Q: A tryptophan on a helix sits beside strands and loops in the target, a gamma-butyrobetaine hydroxylase-like N-terminal domain-containing protein from Pseudomonadota. How does a nanobody meet that surface?

The target: MTKTGIPIPTAIKLHQKSQQLEVTFPGNSYLLPYEYLRVFSPSAEVRGHGNQEMTLIGGKKNVQITDIEAVGRYAIKLTFDDGHDSGLYTWQTLYELGRDYQTNWHQYLKRLEAAGLARSNDTSVKTFHPKHRD

The starting nanobody: EVQLLESGGGLVQPGGSLRLSCAASGRTGSPAFPAWFRQAPGKERELVSEIIARGLRRYADSVKGRFTISRDNSKNTLYLQMNSLKPEDTAVYYCNAIYAYEGGSDDYWGQGTLVTVSS

A model of the two together, with the target as the first chain:
């Protein structure tokens, strides 16, 4: 019997029209944009090898979630339409993402601006050359 | 506290159907993670099906397409519809429920109901 610790959700719902995942915990409910979930994915691709700095990823403004799968009784796996499916979102991860959304998102947007990256993918570009932001 | 009472088990022929019920008492509200488990003789208890946070359902591979989990919140009751039963489904079936609250959760088990699939 678990008495304390990890928050446990009472509802999980995909809102495909608004591109948000709704996660409800006792006392709190969060609407998590798909873009936010994607660029803050708890995967190794986003978290980076052997350090705590998150990889900065742009171009995900319109990303969709195509599948949601329960993993044990402790997490969900989200599959995005860009092929990303390696993030395991534990209940604690979802709670923290919801709690910290405003701070995380504000800092993310500042990092994008500083790096010359955009939230939108520019489909007129044939090849990206990492040496320039032309 | 919460008490979970299973019913609907019994003897059934291969290919037959049964519907298990699990009535919860002693608490208002619905569990976050209601589930059915089963334990066959000489084997470990295994997950059969669960509802995760009202939005997601999961089934063991061996029962997909044959079993359907559902619930009726107005009756505080969890169901397992079992169709196309096989001898391998013979087991004691247990109701399990995790109730979420601020600061934690409580985990409850029923005493079980026997399902025997035999000609």
């Amino acid at each position: 019997m678990t008495k304390t610790g990890i928050p446990i959700p009472t509802a999980i719902k995909l809102h495909q029209k608004s591109q948000q995942l709704e996660v409800t915990f006792p006392g709190n409910s969060y609407l998590l944009p798909y873009e936010y979930l994607r660029v803050f994915s708890p995967s190794a691709e986003v978290r980076g090898h052997g350090n705590q700095e998150m990889t900065l990823i742009g171009g995900k403004k319109n990303v969709q979630i195509t599948d949601i799968e329960a993993v044990g009784r402790y997490a969900i796996k989200l599959t995005f339409d860009d092929g990303h499916d390696s993030g395991l979102y534990t209940w604690q991860t979802l709670y923290e993402l919801g709690r910290d959304y405003q701070t995380n998102w504000h800092q993310y947007l500042k990092r994008l601006e500083a790096a010359g990256l955009a939230r939108s993918n520019d489909t007129s570009v044939k090849t990206f050359h990492p040496k320039h932001r032309d | 506290e919460v008490q979970l009472l299973e019913s609907g088990g019994g003897l059934v022929q291969p290919g037959g159907s049964l519907r298990l019920s699990c009535a919860a008492s002693g608490r208002t509200g619905s569990p976050a993670f209601p589930a059915w488990f089963r334990q066959a003789p000489g084997k470990e208890r295994e997950l059969v099906s669960e509802i995760i946070a009202r939005g997601l359902r999961r089934y063991a591979d061996s029962v997909k397409g044959r079993f359907t989990i559902s619930r009726d919140n107005s009756k505080n009751t969890l169901y397992l519809q079992m169709n196309s039963l096989k001898p391998e489904d013979t087991a004691v079936y247990y109701c399990n429920a995790i109730y979420a609250y601020e600061g934690g959760s409580d985990d409850y088990w029923g005493q079980g109901t026997l399902v025997t699939v035999s000609s």

A: The nanobody's F33 lies against that tryptophan, the target's W91, while its E50 and N96 engage the target's R73. All structures and binding outcomes here come from computation, not measurement. Numbering is sequential along each chain, not an antibody scheme. Swaps are always in the nanobody, and the residues they touch are the target's.

Q: What about G55I and L56I in CDR2? G55 has no steady contact, and L56 rests on the target's I68.

A: The variant is predicted to bind better and becomes the parent sequence. I55 reaches I12, K13, L14 and I68, while I56 spans I68, E69 and A70. Broader hydrophobic cover of these strands probably helps, though the swaps aren't separated.

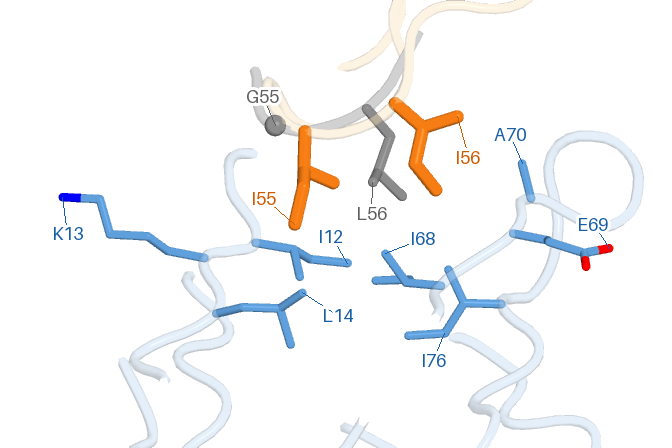
G55I and L56I near the target's I12, K13, L14 and I68 to A70, with old side chains gray, new ones orange and target residues blue. In every panel, a dashed line is a polar contact in that particular model; the text goes by what most predictions agree on, which may be fewer bonds.

Q: And F33L with G103R? F33 in CDR1 touches I8, R73 and W91, and G103 in CDR3 shares a backbone hydrogen bond with the target's G5.

A: Predicted binding is much weaker, and no reliable complex emerges. Leucine may fill the ring's space poorly, or arginine may disturb a loop shape that glycine permits.

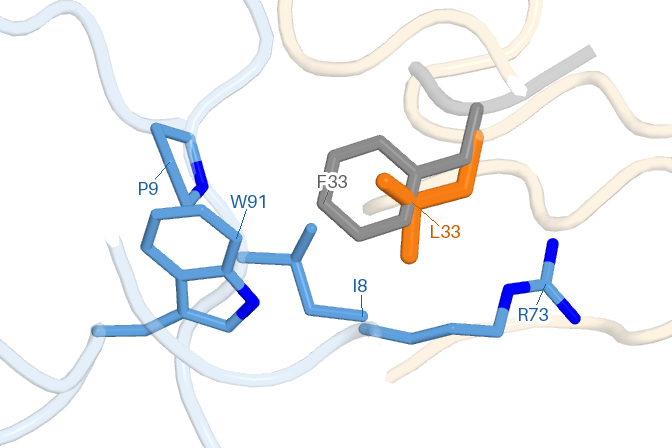
F33L beside the target's I8, P9, R73 and W91.

Q: What of A53I and R58K in CDR2? A53 touches P9, A11 and I12, sharing a backbone hydrogen bond with I12. R58 lies on A70 and hydrogen-bonds to G72's backbone.

A: They are predicted to weaken binding sharply. I53 keeps alanine's contacts and adds W91, but K58 only grazes A70 and loses the hydrogen bond. That loss could be responsible, as could isoleucine's branching close to the backbone.

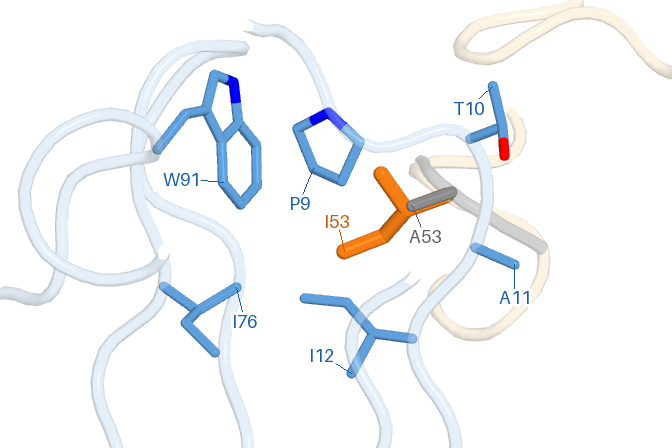
A53I near the target's P9, A11, I12 and W91.

Q: How about F33A with I56M? F33 meets I8, R73 and W91, and I56 covers I68 to A70.

A: This variant is predicted to bind far worse, with no dependable placement on the target. Removing the ring plausibly leaves a cavity, although flexible methionine may contribute.

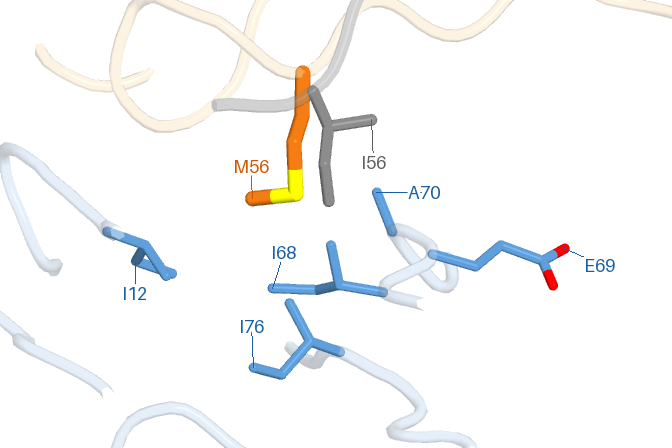
I56M by the target's I68, E69 and A70.

Q: What happens with I52N and G103T? I52 in CDR2 leans on W91, and G103 bonds to G5's backbone.

A: Predicted binding is greatly reduced, and the complex is too uncertain to read. Polar asparagine may suit this hydrophobic spot badly, and losing the glycine is again a possible cause.

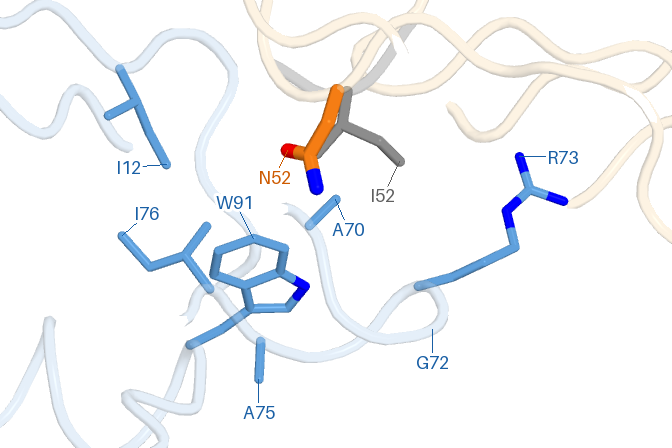
I52N among the target's A70, G72, R73 and W91.

Q: And A53L with I55S? A53 sits on P9, A11 and I12, and I55 on I12, K13, L14 and I68.

A: The pair is predicted to diminish binding. L53 adds T10 and W91, but S55 retains only I12, and the nanobody's I56 loses E69. Small, polar serine probably gives up useful hydrophobic cover.

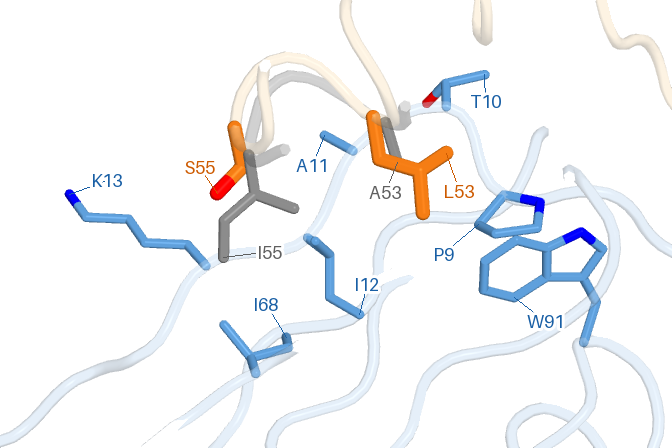
A53L and I55S near the target's T10, I12, I68 and W91.

Q: In CDR3, Y101 brushes the target's T2 and P26, and S105 touches I8. What do Y101D and S105I do?

A: Predicted binding is far weaker, with no trustworthy arrangement of the two chains. Such modest original contacts don't explain so large a drop.

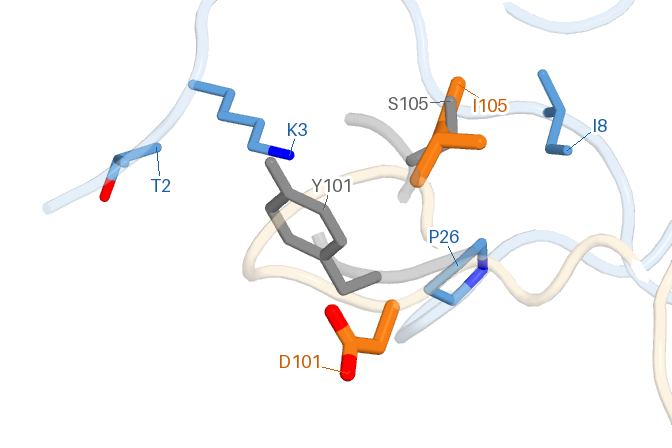
Y101D and S105I near the target's T2, K3, I8 and P26.

Q: What about A53L, I98V and D107N? A53 contacts P9, A11 and I12. In CDR3, I98 lies against R73 and D107 has no steady partner.

A: Predicted binding is improved, and all three enter the parent sequence. L53 adds T10 and W91 while keeping the backbone bond to I12. V98 now touches M1, and N107 stays clear of the target. Leucine may fill space that alanine leaves open, which would implicate I55S in the earlier decline, but no variant isolates it.

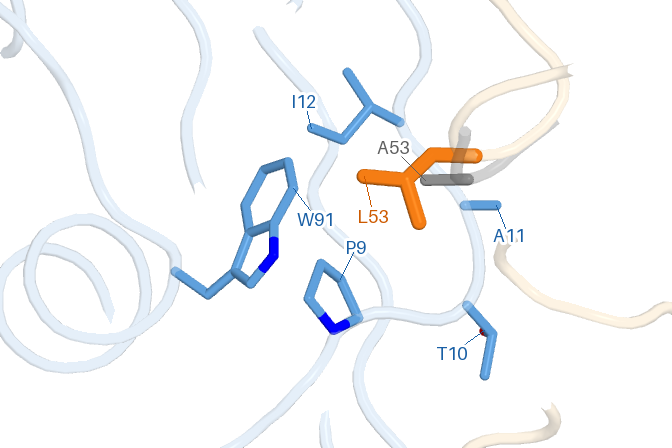
A53L against the target's P9 to I12 and W91.

Q: And I56L with S105T? I56 spans I68 to A70, while S105 skims M1, T2 and I8.

A: The variant is predicted to bind worse. L56 touches the same residues and T105 settles on I8, while the nanobody's I55 loses K13. Isoleucine's shape may suit this strand better, but the contacts offer little explanation.

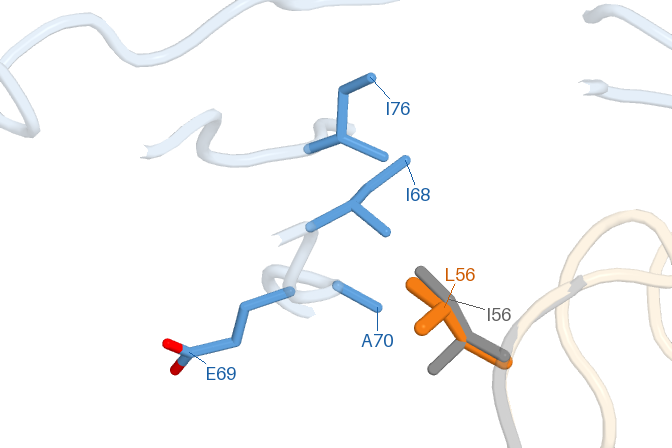
I56L along the target's I68, E69 and A70.

Q: What of F33W and Y101D? F33 nestles among I8, R73 and W91, and Y101 only grazes K3 and P26.

A: They are predicted to diminish binding severely, leaving no credible complex. Tryptophan may be too bulky, but Y101D also appears in an earlier steep decline and could be responsible.

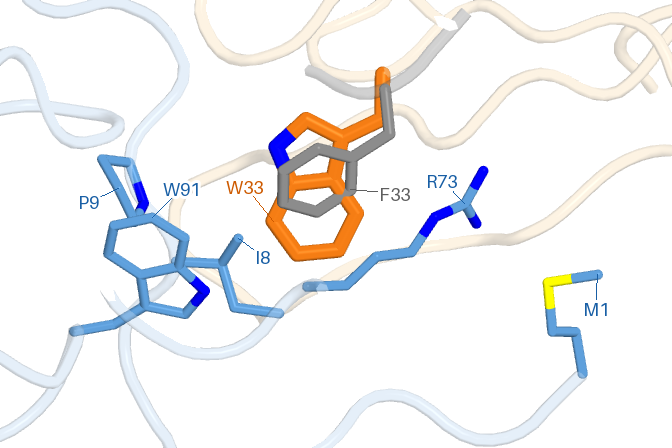
F33W beside the target's I8, R73 and W91.

Q: How do F33Y and A100G fare? F33 has those same partners, and A100 in CDR3 touches I8.

A: Predicted binding is much reduced, and the nanobody's placement is unresolved. Tyrosine's hydroxyl may be hard to bury here, while glycine removes a methyl group and could loosen the loop.

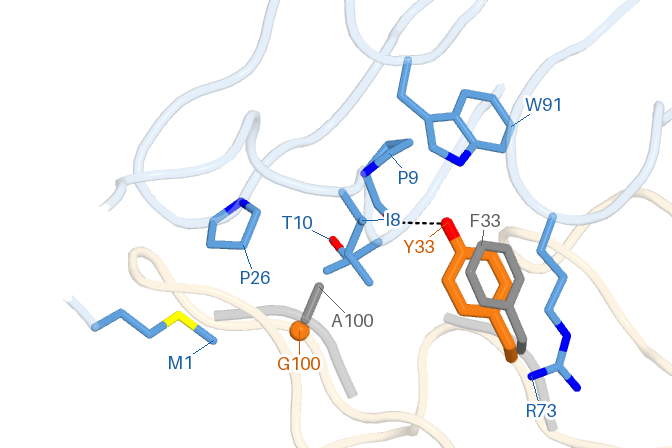
F33Y and A100G near the target's I8, P26, R73 and W91.

Q: And I56H with E102K? I56 covers I68 to A70, and E102 in CDR3 has a faint contact with P26.

A: This variant is predicted to bind much worse. H56 loses I68, and its neighbours slip too, R54 from the target's A11 and I55 from K13 and L14. K102 still just brushes P26. A polar ring probably fits this strand poorly, though the charge reversal may also matter.

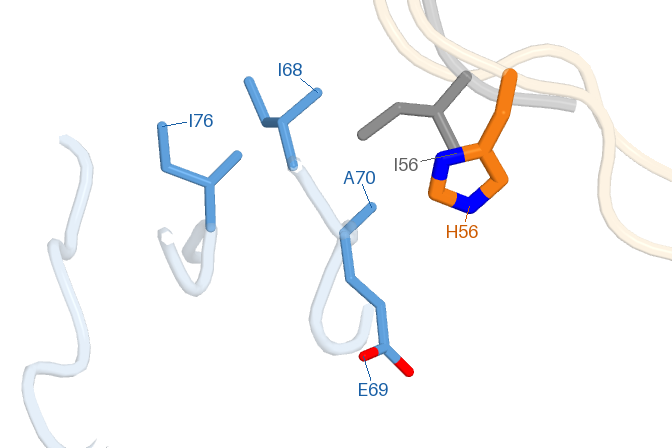
I56H by the target's I68, E69 and A70.

Q: What about I52M and L53I? I52 now rests on A70, and L53 on P9 through I12 and W91.

A: They are predicted to weaken binding greatly. M52 reaches further, to G72, R73 and W91, while I53 loses T10 but keeps the backbone bond. Methionine may crowd the site, or isoleucine may fit badly, consistent with the A53I variant. Extra contacts need not mean a better fit.

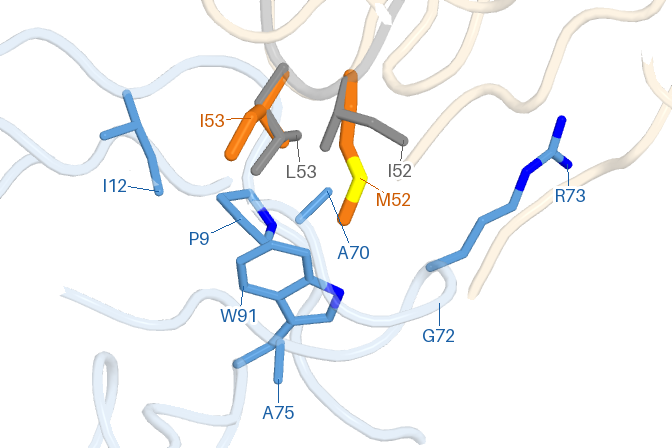
I52M and L53I near the target's I12, A70, R73 and W91.

Q: And P34T with I52V? P34 in CDR1 has no steady contact, and I52 touches A70.

A: Predicted binding is stronger, so both join the parent sequence. V52 keeps A70, T34 stays off the target, and the nanobody's I55 lets go of K13 and L14. The contacts don't explain the gain. Valine may ease crowding, or replacing proline may help seat the neighbouring F33.

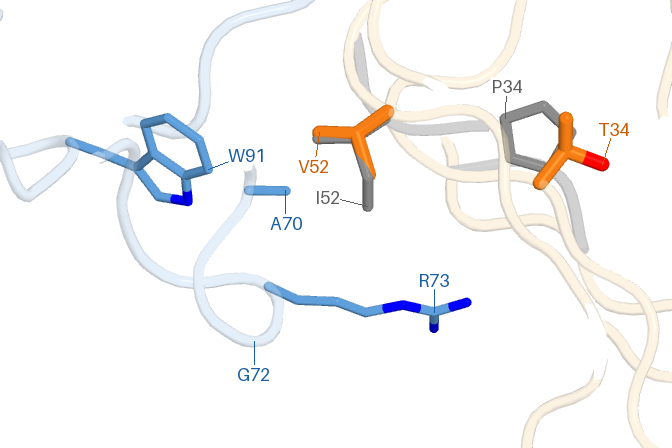
I52V near the target's A70, G72, R73 and W91.

Q: What of F33W, R54Y and V98Y? F33 meets I8, R73 and W91, R54 in CDR2 lies on A11, and V98 skims R73.

A: Predicted binding is far weaker, and no convincing complex forms. Three large aromatic side chains may overfill the interface, but none can be singled out.

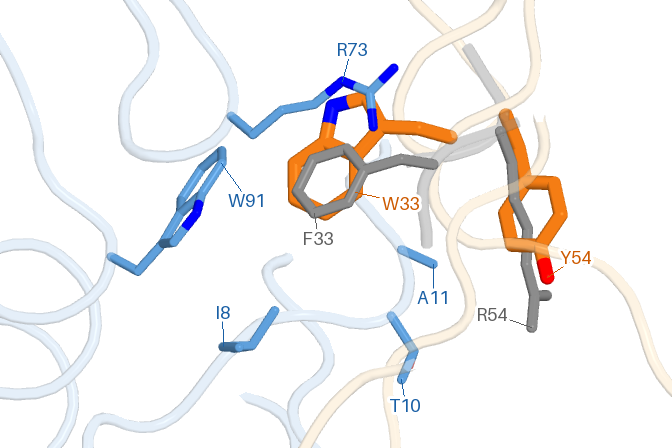
F33W and R54Y near the target's I8, A11, R73 and W91.

Q: Which design comes out best overall?

A: The one carrying P34T, I52V, A53L, G55I, L56I, I98V and D107N. It is predicted to bind far better than the start, with a confidently modelled interface.

Its sequence: EVQLLESGGGLVQPGGSLRLSCAASGRTGSPAFTAWFRQAPGKERELVSEIVLRIIRRYADSVKGRFTISRDNSKNTLYLQMNSLKPEDTAVYYCNAVYAYEGGSDNYWGQGTLVTVSS

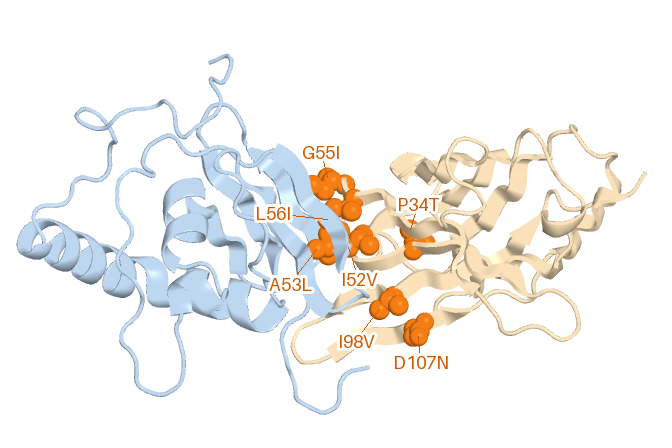
The final complex, with the target pale blue, the nanobody pale orange and side chains that differ from the start as orange spheres.

Q: So what does this target want from a binder?

A: The predictions favor phenylalanine at binder position 33, against the target's I8, R73 and W91. Every variant replacing it loses a reliable complex, although each carries other swaps too.

They also favor aliphatic side chains of particular shapes in CDR2: compact valine at 52 on A70, leucine at 53 across P9 to I12 and W91, isoleucine at 55 on I12, and isoleucine at 56 along I68 to A70. In CDR3, the small A100 rests on I8.

Polar contacts surround this core. The binder's E50 forms a salt bridge with the target's R73, and its N96 hydrogen-bonds to the same arginine, though neither is varied. The binder's L53 and R58 bond to the backbones of I12 and G72, respectively.

With the caveat that swaps always come in groups, the predictions argue against polar residues at binder positions 52, 55 and 56, methionine at 52 or 56, isoleucine at 53, lysine at 58, aspartate at 101, and replacing G103.